# Varying an antibody against a molybdopterin synthase subunit

This antibody Fv covers a patch of helix, strand and loop on the molybdopterin synthase sulfur carrier subunit from Oceanospirillaceae. The surface mixes leucines and aromatic rings with polar and charged side chains.

The target sequence: MIRVYFFAKIKEQLSLDFFDLDIKTPCTVFDIRKSLISEFNTYEKLFSIDYAICAVNQELSDEKKCVESNDEVAFFPPVTGG

The starting antibody: VH: QVQLQESGPGLVKPSETLSLTCTVSGFSISYYNWHWVRQAPGKGLEWLGVIDLDGDTYYNTPFTSRLTISVDTSKNQFSLKLSSVTAADTAVYYCAREGGGALEHWGQGTLVTVSS VL: EIVLTQSPDFQSVTPKEKVTITCRASQSVGKQLHWYQQKPDQSPKLLIKHISTLESGIPSRFSGSGSGTDFTLTINSLEAEDAATYYCQQSYGTPATFGQGTKLEIK

Backbone model:
């Protein structure tokens, strides 16, 4: 089980600060993204690789990044620099 | 505070088109999914359809030929049109805002009676 | 279409008792199962989203549990104000669907 945090527009549209994802660890960011799309299938675009950026332990991470049960995972949209 | 208010005629003649508008305040309509749900007197809740944040619509199967949901972003409103109504379409109609699949905010509801 | 079947259809209960309402889905809905309360002549009100997440402002006597196809709403110590009809709803499939409702009355 991994707790996934949401920020900005993702958090607003889901109305969730976080979601506890039932997934076997270790897994990859790709596995987490795919599992989130399966859970929120009407929000597929919100979690697409073209939109949602993933950070693991506060570092921007690619799809191959290995994630364990004690890691902090976050999804957020691209930063708009104002 | 998000507020939703349904408006439209309370009486519609058979075979005519039922037309309702949901006026939204407190949030921009462009960033959420918006649903219509109805409830016949003494009956349960029936999901009619949704317009998503990209403007795509999805309708419950019995309504695919009769239902149109649309958005007017300049007025912060979304609308329902149900054509060719019969007495079976008599119900309280609710608009609702979705968050993560759940219908978090509901309008007050408006009764529409289909009768000659 | 995913059918949600609630049980019981109706229950007459004494205040302070524990109440359990079940919702069974015709196929797995993941965590996309939500509960609503509707009092007479009022709009439905979201109680619990995603099986077990209590909506802001909802009393802690309400709780949700379950997985896959079998879900439960529990009211741990019923209060008179809890007399209402309760609906489960799934948002996994399109169309979204509601259970047929469970009406709670106070003895």
């Amino acid at each position: 089980m991994i707790r996934v945090y949401f920020f900005a527009k993702i958090k607003e549209q889901l109305s969730l600060d976080f979601f506890d994802l039932d997934i076997k660890t270790p897994c990859t960011v790709f596995d987490i993204r795919k599992s989130l799309i399966s859970e929120f299938n009407t929000y597929e675009k919100l979690f697409s690789i073209d939109y949602a950026i993933c950070a693991v332990n506060q570092e921007l991470s690619d799809e191959k990044k290995c994630v364990e049960s004690n890691d902090e995972v976050a999804f957020f949209p691209p930063v708009t620099g104002g | 505070q998000v507020q939703l208010q349904e408006s439209g005629p309370g009486l519609v003649k058979p075979s005519e088109t039922l037309s309702l508008t949901c006026t939204v305040s407190g949030f921009s309509i462009s960033y959420y999914n918006w649903h219509w749900v109805r409830q016949a007197p003494g009956k349960g809740l029936e999901w009619l359809g949704v317009i998503d944040l990209d403007g795509d619509t999805y309708y419950n199967t019995p309504f695919t030929s009769r239902l149109t949901i649309s958005v007017d972003t300049s007025k912060n409103q979304f609308s329902l049109k149900l054509s060719s109504v019969t007495a079976a379409d008599t119900a309280v109609y609710y608009c609702a805002r979705e968050g993560g699949g759940a219908l978090e905010h509901w309008g007050q509801g408006t009764l529409v009676t289909v009768s000659s | 279409e995913i059918v949600l079947t609630q049980s019981p259809d109706f229950q007459s209960v004494t205040p302070k008792e524990k109440v359990t309402i079940t919702c069974r889905a015709s196929q797995s809905v993941g965590k996309q199962l939500h509960w609503y309360q509707q009092k007479p002549d009022q709009s439905p009100k979201l109680l619990i989203k995603h099986i077990s997440t209590l909506e802001s402002g909802i009393p802690s006597r309400f709780s949700g549990s379950g997985s896959g196809t079998d879900f439960t709403l529990t009211i741990n110590s019923l209060e008179a104000e809890d007399a209402a009809t309760y609906y489960c709803q799934q948002s996994y499939g399109t169309p979204a669907t509601f259970g047929q409702g469970t009406k709670l009355e106070i003895k």

All structures and binding changes here come from computer prediction, and none is a laboratory measurement. Antibody residues are marked heavy or light, and numbering runs sequentially along each chain. Each mutant is built on and compared with the parent sequence, the best design so far.

1. What does heavy D54Q/E98Y do? Heavy D54 forms a salt bridge with target K45, while heavy E98 rests against and hydrogen-bonds to target Y43. Predicted affinity decreases sharply, and the parent sequence stays. The mutant has no reliable modelled position on the target. Lost charge pairing or a crowding tyrosine could be responsible.

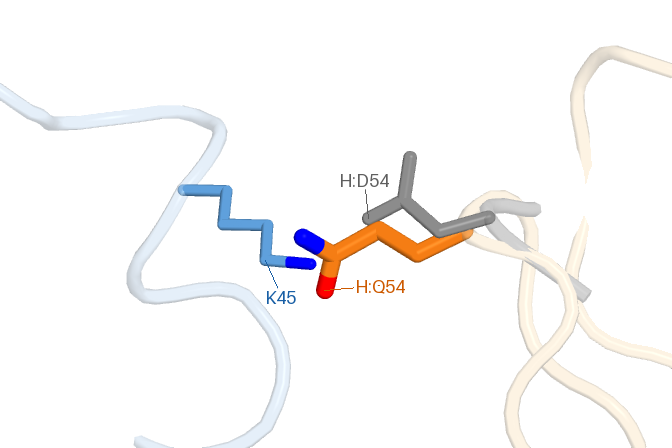
Heavy D54Q near target K45, overlaid on the parent's pose, with the old side chain gray, the new one orange and the target blue. Each close-up shows one of several predicted models, with close polar atoms joined by dashes; the text counts only contacts that most of the models share.

2. How does heavy D52N with light H50I fare? Heavy D52 has no lasting target contact, and light H50 lies against target L16 and F19. Predicted affinity increases, making this the parent sequence. Heavy N52 now meets target T42, light I50 keeps the histidine's partners, and light K31 gains a salt bridge to target D22. Isoleucine plausibly suits that greasy patch better, though either mutation could account for the gain.

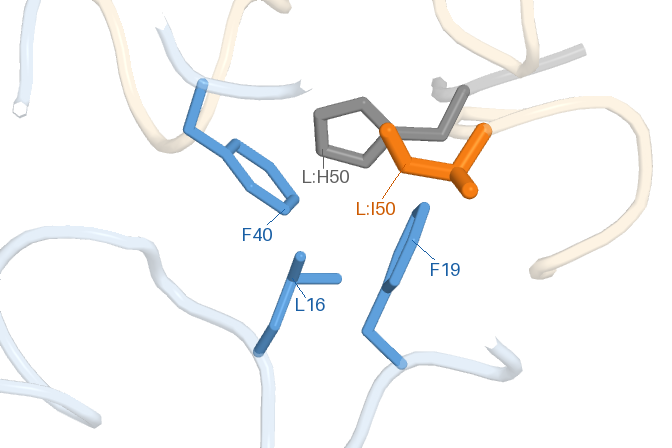
Light H50I with target L16, F19 and F40.

3. What about heavy N52K? The asparagine sits against target T42. Predicted affinity is essentially unchanged, so heavy N52 stays. The lysine hydrogen-bonds to the backbone of target T42, and other contacts shift: light Q32 gains target F40, for example, while heavy Y32 leaves target Q13 and heavy N33 loses its bond to target T42. These changes may roughly cancel.

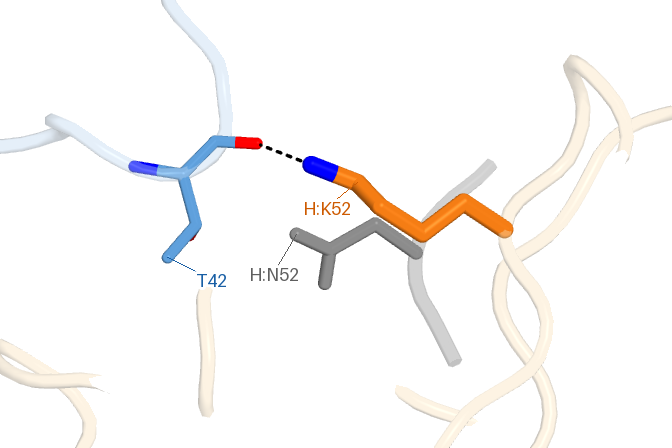
Heavy N52K beside target T42.

4. And heavy N52F? This replaces the same amide beside target T42 with an aromatic ring. Predicted affinity decreases. The ring still touches target T42, and heavy Y32 and N33 lose the same contacts as with lysine. Since asparagine and lysine can both donate side-chain hydrogen bonds, the position may favor a donor.

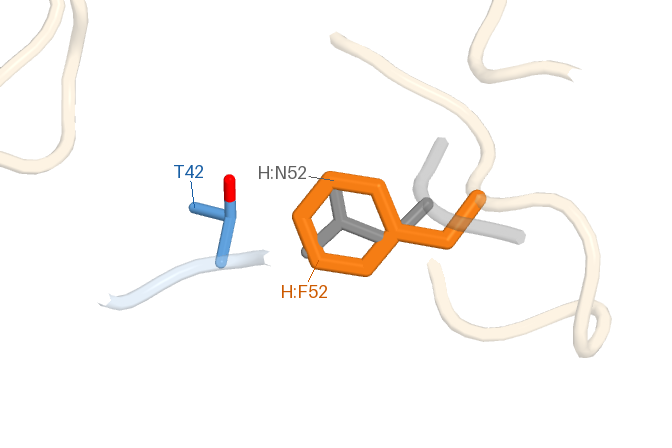
Heavy N52F beside target T42.

5. What happens with heavy E98Y and light K31S? Heavy E98 bonds to target Y43. Light K31 lies on target F19, pairs with target D22, and makes backbone-mediated hydrogen bonds with target D20 and E39. The result is a large decrease in predicted affinity, with no dependable pose. Serine probably cannot match lysine's reach, but heavy E98Y, shared with mutant 1, is also a suspect.

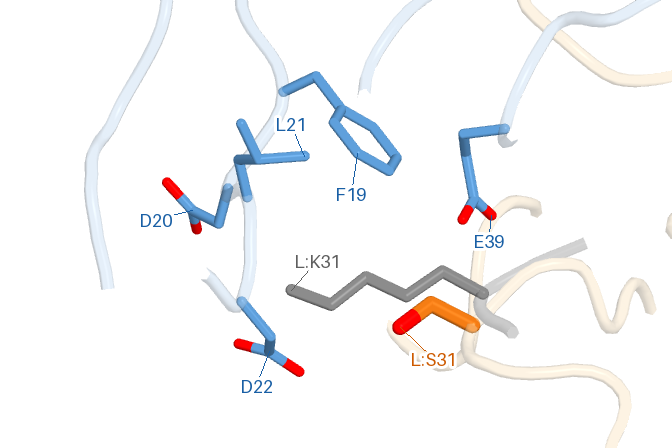
Light K31S overlaid on the parent's pose, near target F19, D20, D22 and E39.

6. What does heavy Y32N change? This CDR-H1 tyrosine hydrogen-bonds to target E12 and leans on target Q13. Predicted affinity decreases, and the tyrosine is kept. Asparagine only grazes target Q13, which suggests that it is too short to cover this part of the helix.

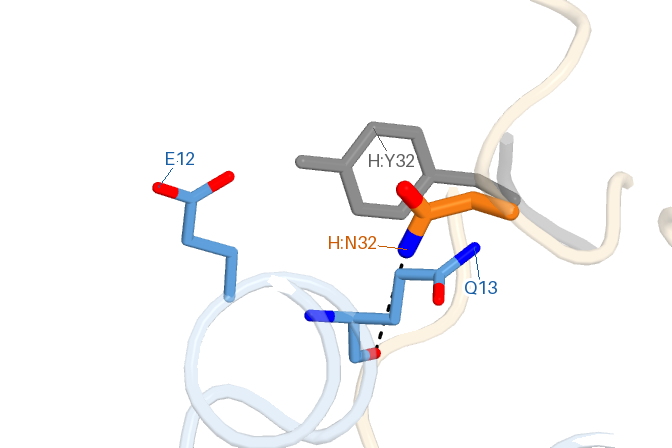
Heavy Y32N with target E12 and Q13.

7. How about heavy Y31D with light S91A? Heavy Y31 bonds to target Q13 through its backbone, and light S91 has no persistent partner on the target. Predicted affinity increases, and both mutations join the parent sequence. Heavy D31 keeps the backbone bond and adds a salt bridge to target K9, while light A91 makes no regular contact. The charge pair is the likelier explanation, although this mutant does not isolate it.

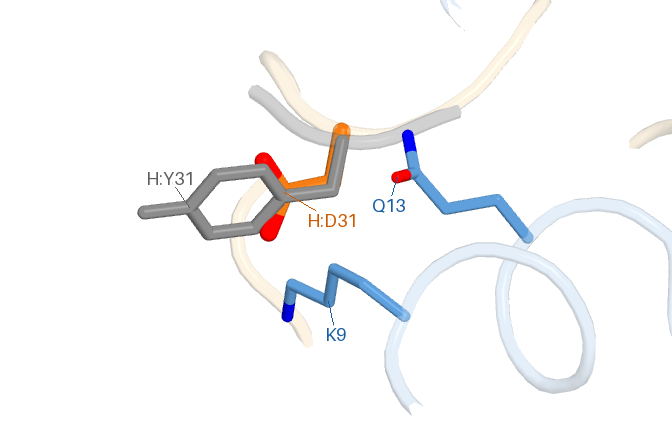
Heavy Y31D with target K9 and Q13.

8. What comes of heavy G99Y/G100L? In CDR-H3, heavy G99 brushes target Q13, L14, S15 and Y43, and the backbone of heavy G100 hydrogen-bonds to target L14 and Y43. Predicted affinity decreases steeply, and no convincing complex emerges. A loop lying this close to the target may lack room for large side chains, or may need glycine's flexibility.

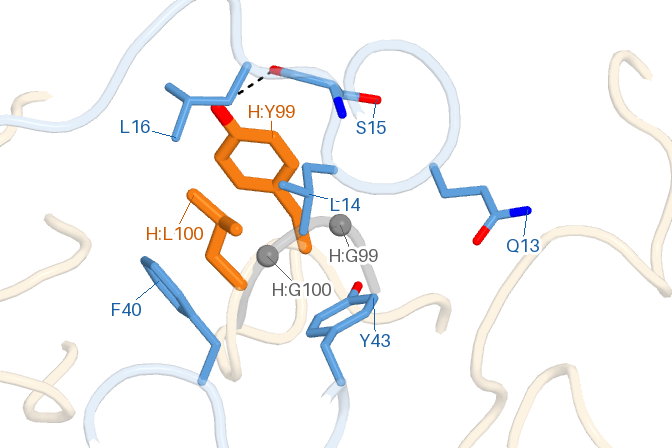
Heavy G99Y/G100L among target Q13, L14, S15, L16, F40 and Y43.

9. What is the effect of light A96F? This CDR-L3 alanine makes no sustained contact with the target. Predicted affinity increases greatly, and the mutant becomes the parent sequence. The phenylalanine presses against target T42, heavy N33 and N52 gain hydrogen bonds to that residue's backbone, and heavy D31 settles against target K9. The ring probably fills a gap and steadies the polar contacts around it.

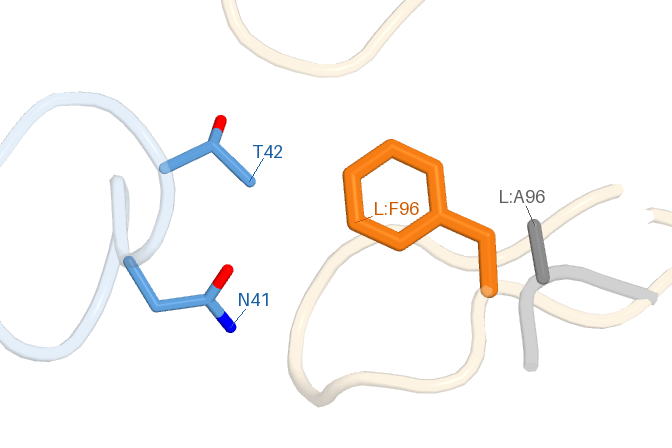
Light A96F with target N41 and T42.

10. What follows from heavy D31N? The aspartate touches target K9, forms a salt bridge with it, and bonds through its backbone to target Q13. Predicted affinity decreases. Asparagine retains only the backbone bond. Because the two side chains are nearly the same size, this comparison points to the negative charge as the useful feature.

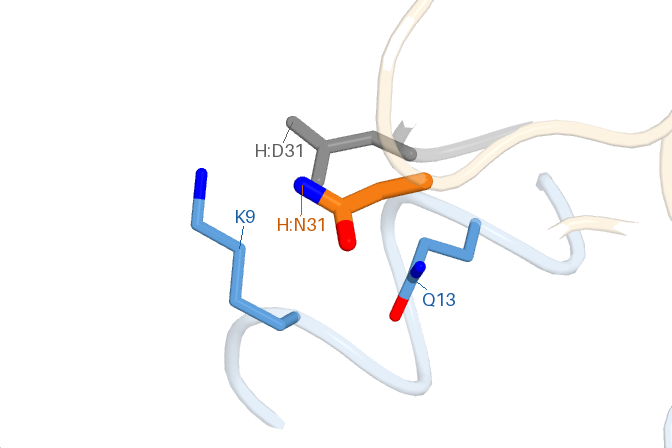
Heavy D31N with target K9 and Q13.

11. How does heavy Y32D/G100A compare? Heavy Y32 rests on target Q13, and heavy G100 makes backbone bonds to target L14 and Y43. There is a large decrease in predicted affinity. Heavy D32 hardly reaches target Q13, whereas heavy A100 keeps those bonds and adds contact with target L14, L16 and F40. Losing the tyrosine probably hurts, as in mutant 6, and the alanine may crowd the site despite its extra contacts.

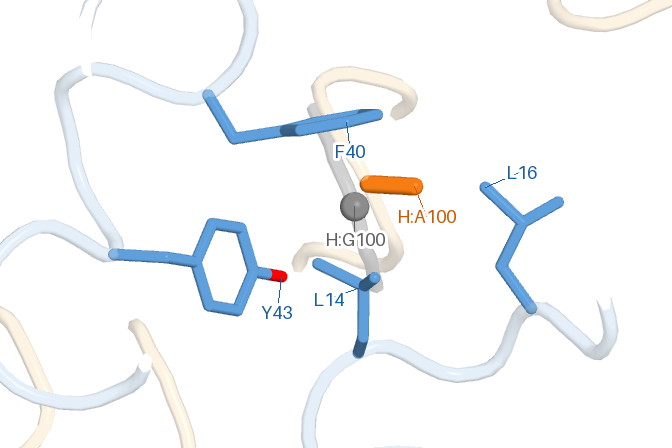
Heavy G100A among target L14, L16, F40 and Y43.

12. What if heavy D31Y accompanies light Y92N? Heavy D31 pairs with target K9, while light Y92 lies against target E39 and bonds through its backbone to target N41. Predicted affinity decreases strongly. Both positions keep their backbone hydrogen bonds but lose their hold on target K9 and E39, respectively. Each loss may contribute.

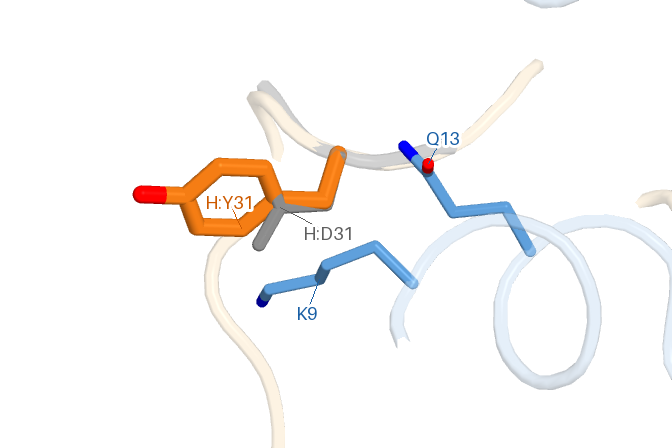
Heavy D31Y with target K9 and Q13.

13. Where does heavy E98T with light Y92S lead? In the current parent sequence, heavy E98 hydrogen-bonds to target T42 and touches target Y43, and light Y92 covers target E39. Predicted affinity decreases by a wide margin. The new residues make only backbone bonds, to target Y43 and N41, and light Q32 loses some contact with target E39. Both replacements are probably too short, though their costs cannot be separated.

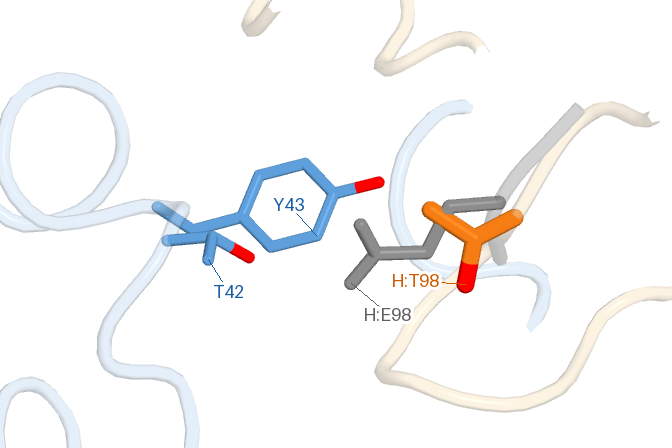
Heavy E98T with target T42 and Y43.

14. What does heavy Y32K/E98W bring? The tyrosine contacts target Q13, and the glutamate engages target T42 and Y43. Predicted affinity decreases sharply, and the antibody cannot be placed with confidence. Every mutant with an aromatic residue at heavy 98 behaves this way, hinting at crowding, but each also carries a second mutation.

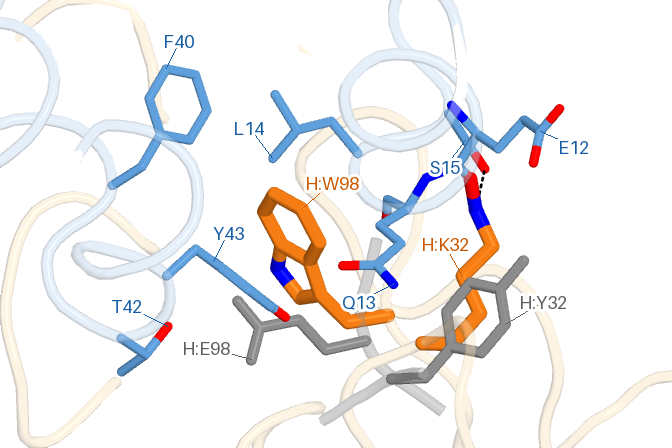
Heavy Y32K/E98W with target residues including E12, Q13, T42 and Y43.

15. How do heavy D31S and light I50V perform together? The aspartate pairs with target K9, and the isoleucine sits on target L16 and F19. A steep decrease in predicted affinity follows. Serine keeps only the backbone bond to target Q13, while valine retains the isoleucine's partners. The missing salt bridge likely matters, but the contacts do not explain why the drop exceeds that of heavy D31N.

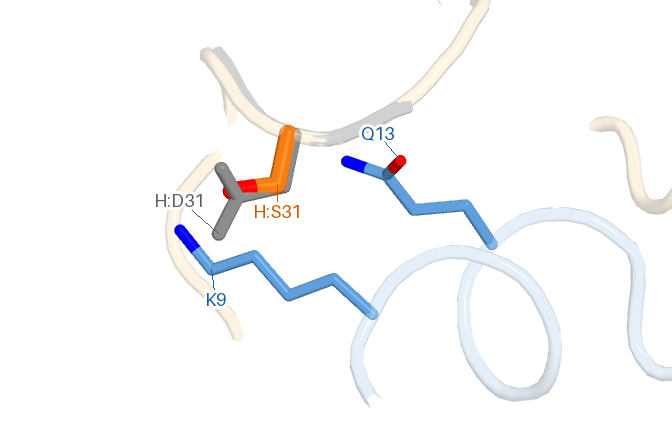
Heavy D31S with target K9 and Q13.

16. What happens with heavy N33L? The asparagine hydrogen-bonds to the side chain and backbone of target T42 and touches target Y43. Predicted affinity decreases. Leucine lies against both residues without those bonds, and heavy N52 also loses target T42. Filling the space is apparently no substitute for the amide's hydrogen bonding.

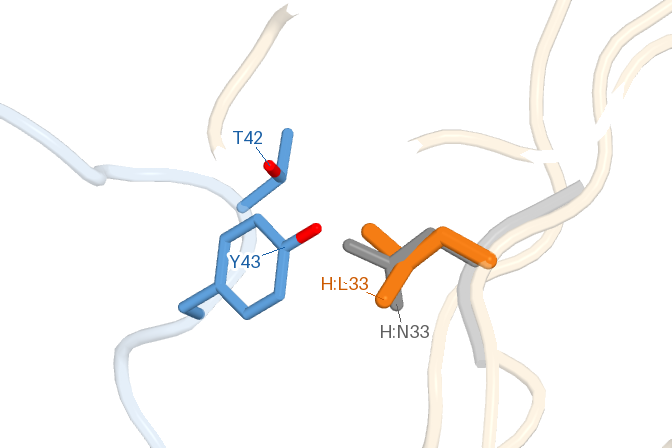
Heavy N33L with target T42 and Y43.

17. What about heavy N33D with light K31V? Heavy N33 engages target T42 and Y43, and light K31 spans target F19, D20, D22 and E39. Predicted affinity decreases greatly, so the parent sequence stands. Heavy D33 finds no stable target contact, and heavy D31 loses target K9 and Q13. Light V31 touches target F19, E39 and F40 but forms no salt bridge. The aspartate may unsettle CDR-H1 because it cannot donate hydrogen bonds as asparagine does, and losing the lysine may add to the cost.

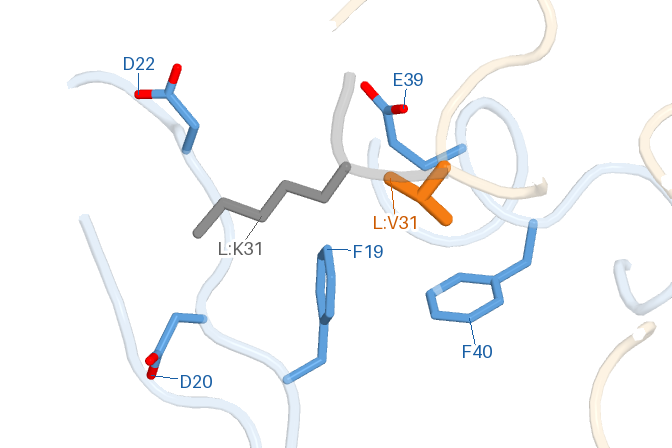
Light K31V with target F19, D20, D22, E39 and F40.

The best design overall is mutant 9, which carries heavy Y31D/D52N and light H50I/S91A/A96F. Its predicted affinity is far above that of the starting antibody, and its interface is modelled with confidence.

Its sequence: VH: QVQLQESGPGLVKPSETLSLTCTVSGFSISDYNWHWVRQAPGKGLEWLGVINLDGDTYYNTPFTSRLTISVDTSKNQFSLKLSSVTAADTAVYYCAREGGGALEHWGQGTLVTVSS VL: EIVLTQSPDFQSVTPKEKVTITCRASQSVGKQLHWYQQKPDQSPKLLIKIISTLESGIPSRFSGSGSGTDFTLTINSLEAEDAATYYCQQAYGTPFTFGQGTKLEIK

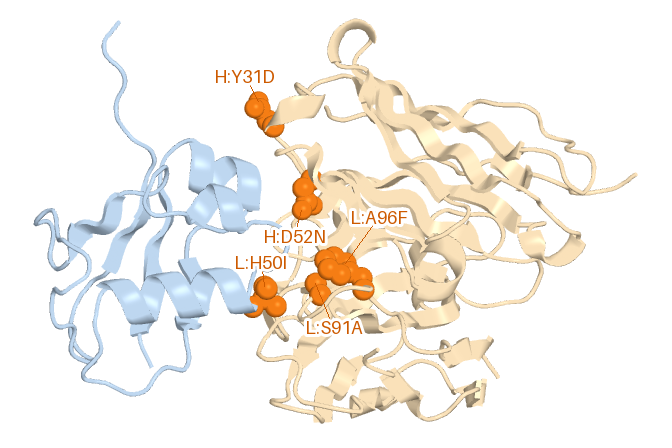
The final complex, with the target pale blue, the antibody pale orange and the side chains that differ from the start as orange spheres.

So what does this target want from a binder? Around target T42 and Y43, the predictions favor a phenylalanine at light 96 together with hydrogen-bonding side chains: asparagine at heavy 33, a donor such as asparagine at heavy 52, and probably glutamate at heavy 98. Along the helix bearing target K9 and Q13, they favor a negative charge at heavy 31 and a tyrosine at heavy 32.

The other preferences rest on paired mutations and are less certain. They include isoleucine at light 50 against target L16 and F19, lysine at light 31 near target D22, tyrosine at light 92 over target E39, and glycines at heavy 99 and 100. The predictions argue against adding bulk at heavy 98 to 100, removing the charge that faces target K9, shortening the contacting tyrosines at heavy 32 and light 92, or replacing the polar partners of target T42 with purely hydrophobic side chains.